Antibody substitutions against a KTSC domain-containing protein

Target, a KTSC domain-containing protein from Enterococcus: MRMTPVKSSFLSAFGYDRDSKELCVVFPSGAYTHSGVPQNIYEGLSTAQSKDFFYRRHIAQYPIRKEN

Starting antibody Fv, with each chain numbered sequentially: VH: QVQLQQSGTELVMPGASVKMSCKASGYTFTDYFIHWVKQRPGQGLEWIGSIYPGDGDISHNEKFKGKATLTVDESSSTAYMQLSSLTSEDSAVYFCSRSDRDTLVLDYWGQGTSVTVSS VL: DIVLTQSPAILSVSPGERVSFSCRASQNIIMFLHWYQQRTNESPRLIIKYISKLESGIPSRFSGSGSGTDFTLSINSVESEDIADYYCQQDSRFPFTFGGGTKLELK

Here is the predicted structure of the unmutated complex.
Amino acid sequence: MRMTPVKSSFLSAFGYDRDSKELCVVFPSGAYTHSGVPQNIYEGLSTAQSKDFFYRRHIAQYPIRKEN
Amino acid sequence: QVQLQQSGTELVMPGASVKMSCKASGYTFTDYFIHWVKQRPGQGLEWIGSIYPGDGDISHNEKFKGKATLTVDESSSTAYMQLSSLTSEDSAVYFCSRSDRDTLVLDYWGQGTSVTVSS
Amino acid sequence: DIVLTQSPAILSVSPGERVSFSCRASQNIIMFLHWYQQRTNESPRLIIKYISKLESGIPSRFSGSGSGTDFTLSINSVESEDIADYYCQQDSRFPFTFGGGTKLELK
């Protein structure tokens, strides 16, 4: 999974695995993975002007786990 | 200075409806969400839902779907909540609060509107 | 829905004592945990956002810590003006939810 750096208030990086439909996001508290994320939602995040807003609006509701 | 001024106390009969207001000042009304929160006497806080005046987008707690209707009037910078089919379970203080579009943190609160549904 | 469990229900302390308020989430809420103070007959007031960020105008005796599912609000030296109910709240997922609250009272 390739990680893309982000300049935002909370989200520092994200990456997506098209086959597993898993989106990894990195916050100051650590890395987290959302499951069941459609590719068009990932593409929306990658092009959003405010990635923090896009995350909270469209991604935060998908099932989540913390990465070790 | 940011202020949310809520309408006054309501004493209502069971089965009626009530519509309360939350007038915003000191900031650009269409740039922030308005949230509504219920507090029953001696109990905690319960999120009802939110509305974004800029586009009319509504999110709500499923528990209050059909009970609470959220609207805004941009010209008066006022948000409204209507409660329908009132029962004693609806007797509470209802707060409005605002949040930044990006952070969603409830940083300013109205003074609350007390609703009492008579027995 | 994410359940926030606050404990204890009541804290009784003397002025100048350190107190801690516990909030536990039923699921991981990342950093989306905020704390509110509510004095008698007043609205809630934001005191801490994102676990540990002190809101402007809030005394430095207040602090927050925790991660994931376990969170703590602390007051390092309680003053009489701190007598209030304290609530944690999450906005990681809809619906937003609050804990049941902890009442702080003086002995």

All structures and outcomes here are computed, and none has been confirmed by experiment.

1. The starting antibody is the first template. Its light-chain F94 rests against target Q61 and shares a backbone hydrogen bond with it. Would you expect F94A to loosen the antibody's hold? Prediction: No, the hold is about the same, and the template stays. Alanine only grazes Q61, which suggests that the ring's contact there contributes little in this setting.

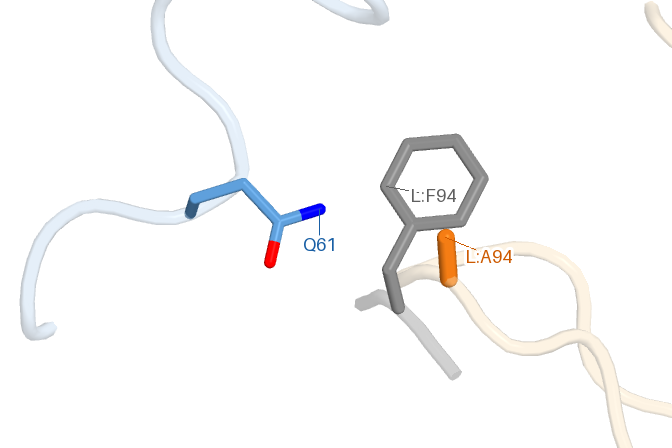
Light-chain F94A beside target Q61, with the old side chain gray, the new one orange and the target residue blue. The close-ups each come from a single predicted structure, whose polar contacts are dashed; the discussion ignores those that don't recur across predictions.

2. Heavy-chain L104 lies against target R56. With L104F, does the antibody become less sticky toward the target? Prediction: No, it is about equally sticky, so leucine stays. Phenylalanine also meets R56. Heavy-chain D57 and D102 gain packing with target R57 and D52 respectively, while light-chain Y50 loses target F10. Either hydrophobic side chain seems able to cover R56.

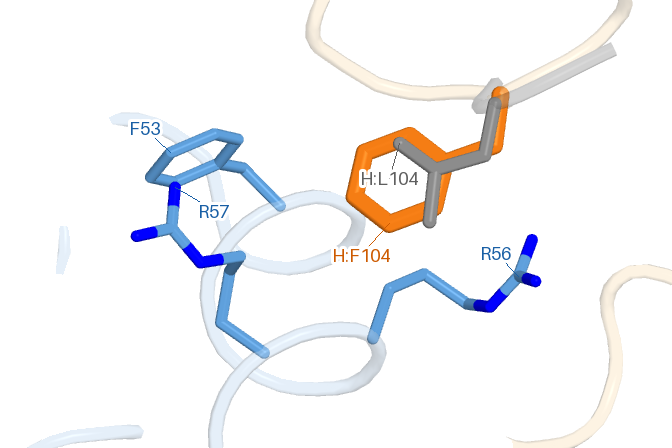
Heavy-chain L104F with target F53, R56 and R57.

3. Light-chain F32 touches target F27, Y55 and R56. Would F32A hurt the antibody's grip? Prediction: No, binding should hold steady, and the template is unchanged. Alanine meets target F10 instead, and other contacts shift: heavy-chain D102 and T103 lose hydrogen bonds, for example, while heavy-chain R101 gains a backbone hydrogen bond with target S50. Such rearrangement may offset the missing ring.

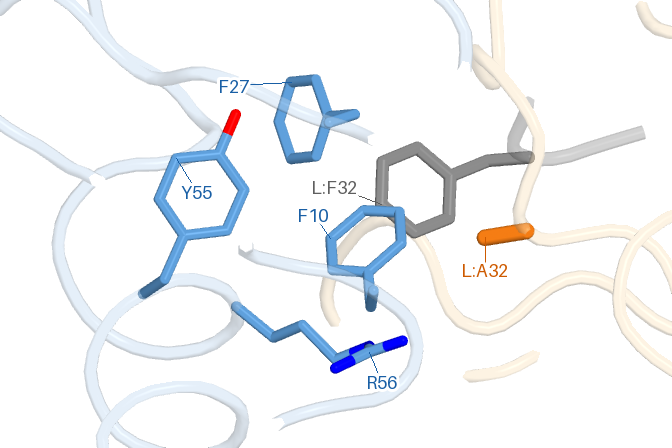
Light-chain F32A with target F10, F27, Y55 and R56.

4. Light-chain S92, in CDR-L3, hardly reaches target A60. How would you describe the impact of S92M on binding? Prediction: Positive, most likely, and this design becomes the template. Methionine settles against A60. Its longer, nonpolar side chain probably covers a small hydrophobic surface that serine leaves open.

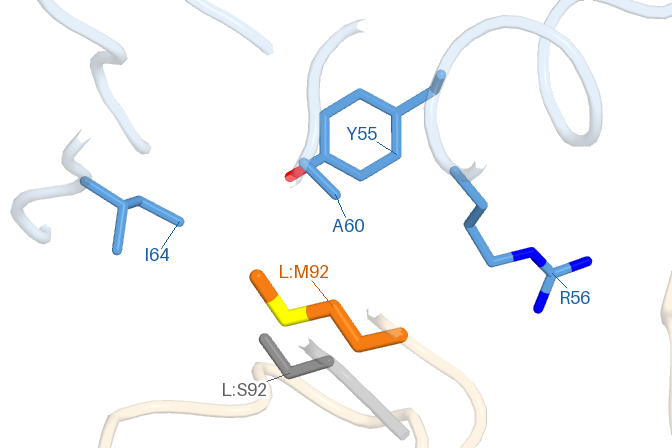
Light-chain S92M with target Y55, R56, A60 and I64.

5. In this template, light-chain F32 contacts target F27 and R56. True or false: the F32Y design binds less tightly than the template. Prediction: False; binding is roughly equal, and phenylalanine stays. Tyrosine keeps both partners, and its added hydroxyl appears to bring neither a useful bond nor a clash.

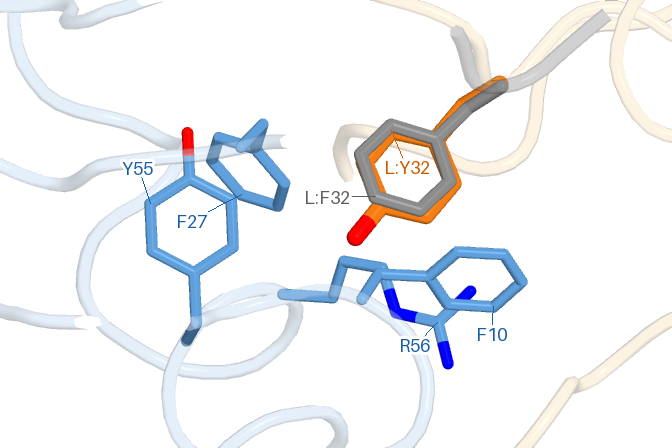
Light-chain F32Y with target F10, F27, Y55 and R56.

6. Light-chain R93 runs along target A60 and Q61 and hydrogen-bonds to the A60 backbone. Where does R93K stand relative to the template in binding? Prediction: Level with it, so arginine stays. Lysine touches both residues without the hydrogen bond, and heavy-chain R101 replaces heavy-chain L104 against target F53. The lost bond seems dispensable when a similar long, positive side chain preserves the packing.

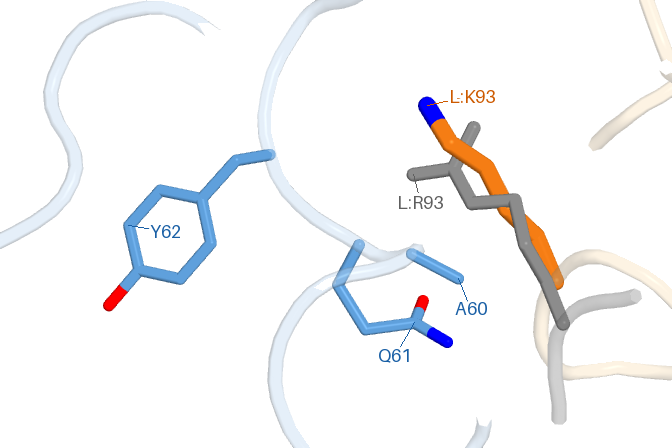
Light-chain R93K with target A60, Q61 and Y62.

7. Heavy-chain D57, in CDR-H2, forms a salt bridge with R57 on a target helix. Would you expect D57F to loosen the antibody's hold? Prediction: Yes, it loosens, and aspartate is retained. Phenylalanine leans on R57 but offers no negative charge. Contact with a ring apparently cannot repay the loss of the salt bridge.

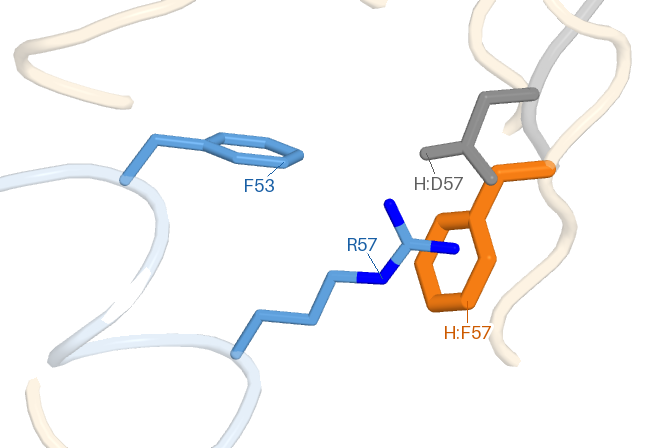
Heavy-chain D57F with target F53 and R57.

8. Heavy-chain S59 just brushes target R57. With S59K, does the antibody become less sticky? Prediction: Yes, less sticky, so the substitution is dropped. Lysine finds no stable partner. Among other shifts, heavy-chain D55 gains a salt bridge with R57, while light-chain M92 and F94 lose target A60 and R57 respectively. A positive charge near the target's arginine may be repelled, unsettling the surrounding contacts.

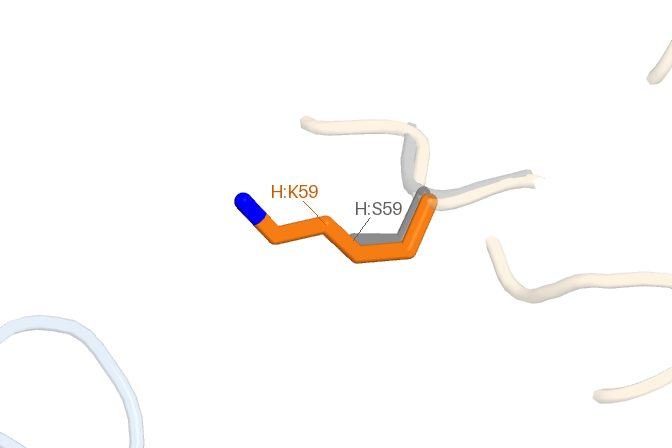
Heavy-chain S59K, with the old antibody overlaid on the new pose and no target residue near enough to draw.

9. Light-chain I30, in CDR-L1, sits among target strand residues F27, Y32 and I64. Would I30Y hurt the antibody's grip? Prediction: Yes, it would weaken binding greatly, and isoleucine stays. The complex cannot be modelled reliably, so the tyrosine's contacts are unknown. One plausible explanation is that its large ring and polar tip do not fit this hydrophobic patch.

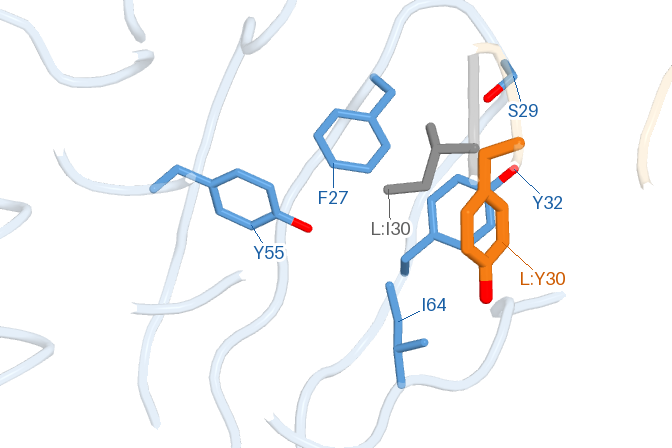
Light-chain I30Y with target F27, S29, Y32, Y55 and I64.

10. Heavy-chain S59 still makes only glancing contact with target R57. How would you describe the impact of S59I on binding? Prediction: Strongly positive, most likely, and this design becomes the template. Isoleucine presses against target F53 and R57, and light-chain F94 now reaches F53 too. Unlike serine or lysine, it offers a branched, wholly nonpolar side chain, which probably helps bury F53 without repelling R57.

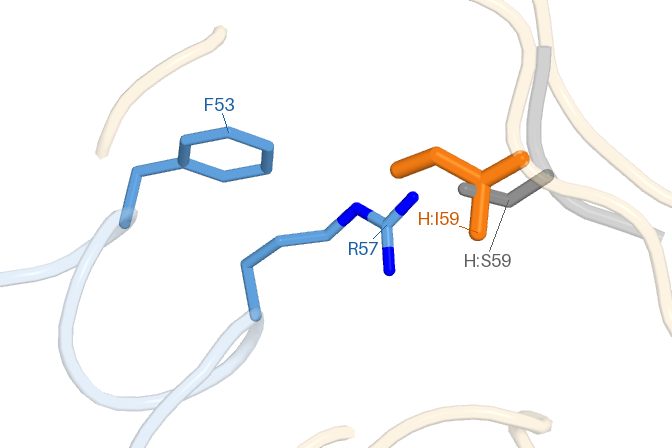
Heavy-chain S59I with target F53 and R57.

11. Light-chain Y50, in CDR-L2, rests on F10 in a target loop. True or false: the Y50M design binds less tightly than the template. Prediction: False; binding is roughly equal, and the template stands. Methionine maintains the contact with F10, which suggests that an aromatic ring is not required here.

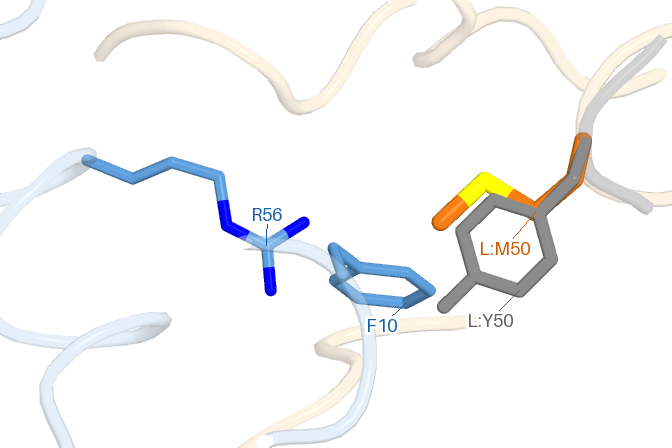
Light-chain Y50M with target F10 and R56.

12. Light-chain I30 now touches target F27, Y32, Y55 and I64. Where does I30V stand relative to the template in binding? Prediction: Level with it, and isoleucine remains. Valine keeps F27 and Y32 but loses Y55 and I64. Taken with the tyrosine result, this suggests that the patch tolerates slight trimming much better than added bulk.

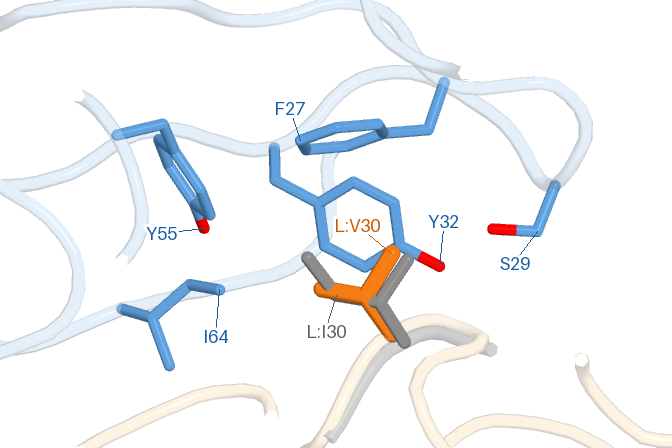
Light-chain I30V with target F27, S29, Y32, Y55 and I64.

13. Light-chain F94 now nestles against target F53, R56 and R57. Would you expect F94W to loosen the antibody's hold? Prediction: Yes, it loosens, so phenylalanine stays. Tryptophan keeps both arginines but loses F53. Heavy-chain I59 also loses F53, heavy-chain T103 loses target F10, and light-chain I30 loses target Y55. The larger ring may disrupt the close fit around F53 and shift the wider interface.

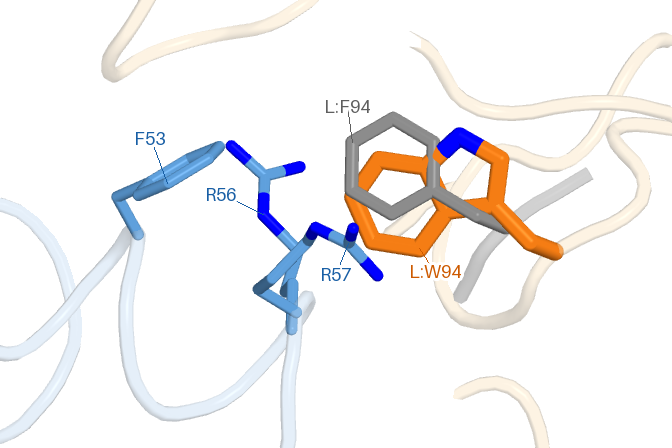
Light-chain F94W with target F53, R56 and R57.

14. Light-chain N28 only skims target Y32 and I64. With N28W, does the antibody become less sticky? Prediction: No, it is about equally sticky, and the substitution is not kept. Tryptophan lies against target I64 and K66, while light-chain I30 lets go of I64. The new contact may largely replace an existing one, leaving little net gain.

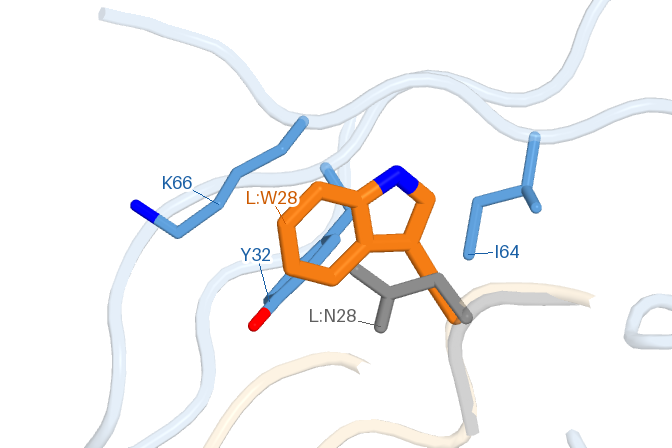
Light-chain N28W with target Y32, I64 and K66.

15. The template's light-chain F94 still contacts target F53, R56 and R57. Would F94G hurt the antibody's grip? Prediction: Yes, it would weaken binding greatly, and the template is unchanged. No dependable arrangement of the complex emerges, so contacts cannot explain the result. Alanine is tolerated in the starting antibody, where the ring touches only target Q61. The ring may matter more now that it reaches F53, or glycine may make the loop too flexible; these designs cannot separate the two explanations.

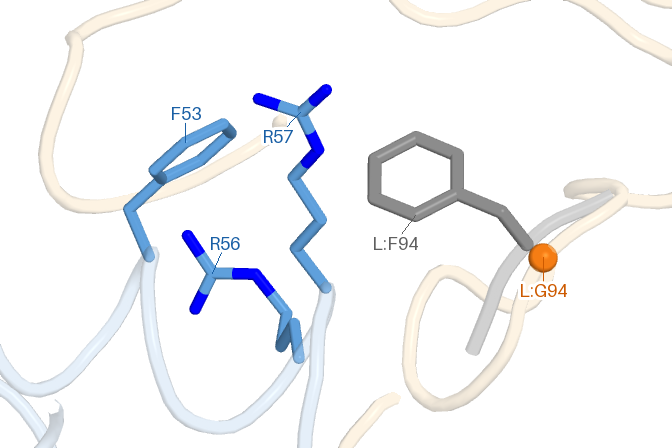
Light-chain F94G with target F53, R56 and R57.

16. Light-chain Y50 remains in contact with target F10. How would you describe the impact of Y50N on binding? Prediction: Positive, most likely, and this design becomes the template. Asparagine touches F10, as tyrosine and methionine do, so the contacts do not account for the gain. A smaller polar side chain may be easier to accommodate beside this loop, though that is conjecture.

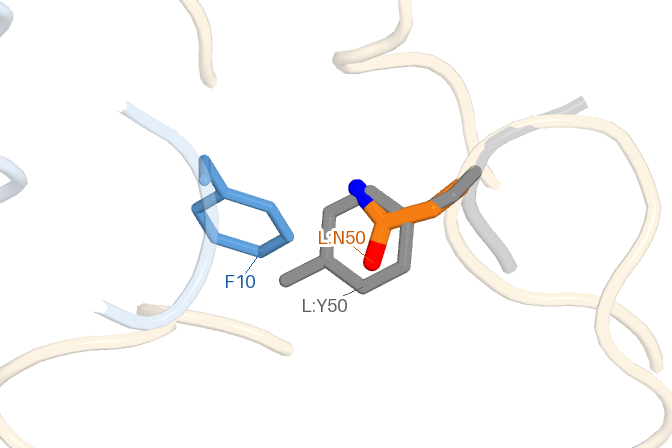
Light-chain Y50N with target F10.

The best design combines heavy-chain S59I with light-chain S92M/Y50N. It is predicted to bind far better than the starting antibody, and its interface is modelled with confidence.

Final sequence: VH: QVQLQQSGTELVMPGASVKMSCKASGYTFTDYFIHWVKQRPGQGLEWIGSIYPGDGDIIHNEKFKGKATLTVDESSSTAYMQLSSLTSEDSAVYFCSRSDRDTLVLDYWGQGTSVTVSS VL: DIVLTQSPAILSVSPGERVSFSCRASQNIIMFLHWYQQRTNESPRLIIKNISKLESGIPSRFSGSGSGTDFTLSINSVESEDIADYYCQQDMRFPFTFGGGTKLELK

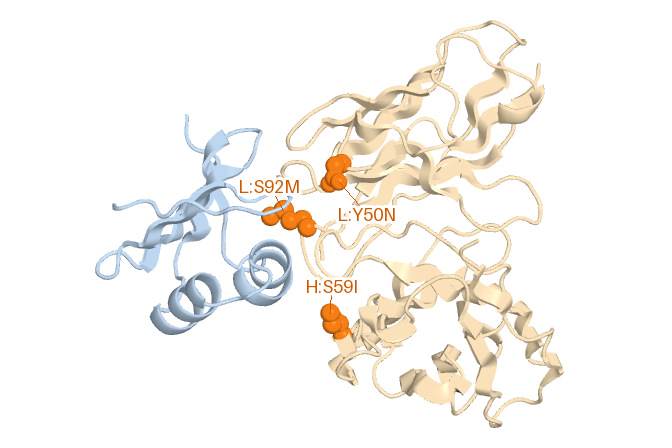
The whole final complex, with the target pale blue, the antibody pale orange and the side chains that differ from the start as orange spheres.

Against this target, the predictions favor nonpolar cover for the helical residue F53 and negative charges for nearby R56 and R57. Isoleucine at heavy-chain 59 gives the largest predicted gain, joining heavy-chain F33 and L104 and light-chain F94 around target F53. In that setting, phenylalanine is the preferred residue tried at light-chain 94. Heavy-chain D57 pairs with target R57, and light-chain D91 pairs with target R56, although no substitution tests the latter bridge.

Elsewhere, the predictions favor a compact, branched hydrophobic residue at light-chain 30 against target F27 and Y32, methionine at light-chain 92 to reach target A60, and asparagine at light-chain 50 beside target F10. Light-chain positions 28, 32 and 93 and heavy-chain 104 accept the substitutions tried with little predicted effect.

The predictions argue against trading the heavy-chain D57 charge for a ring, placing a positive charge at heavy-chain 59, or enlarging light-chain 30 to tyrosine. Once the contacts around target F53 are in place, they also disfavor both tryptophan and glycine at light-chain 94.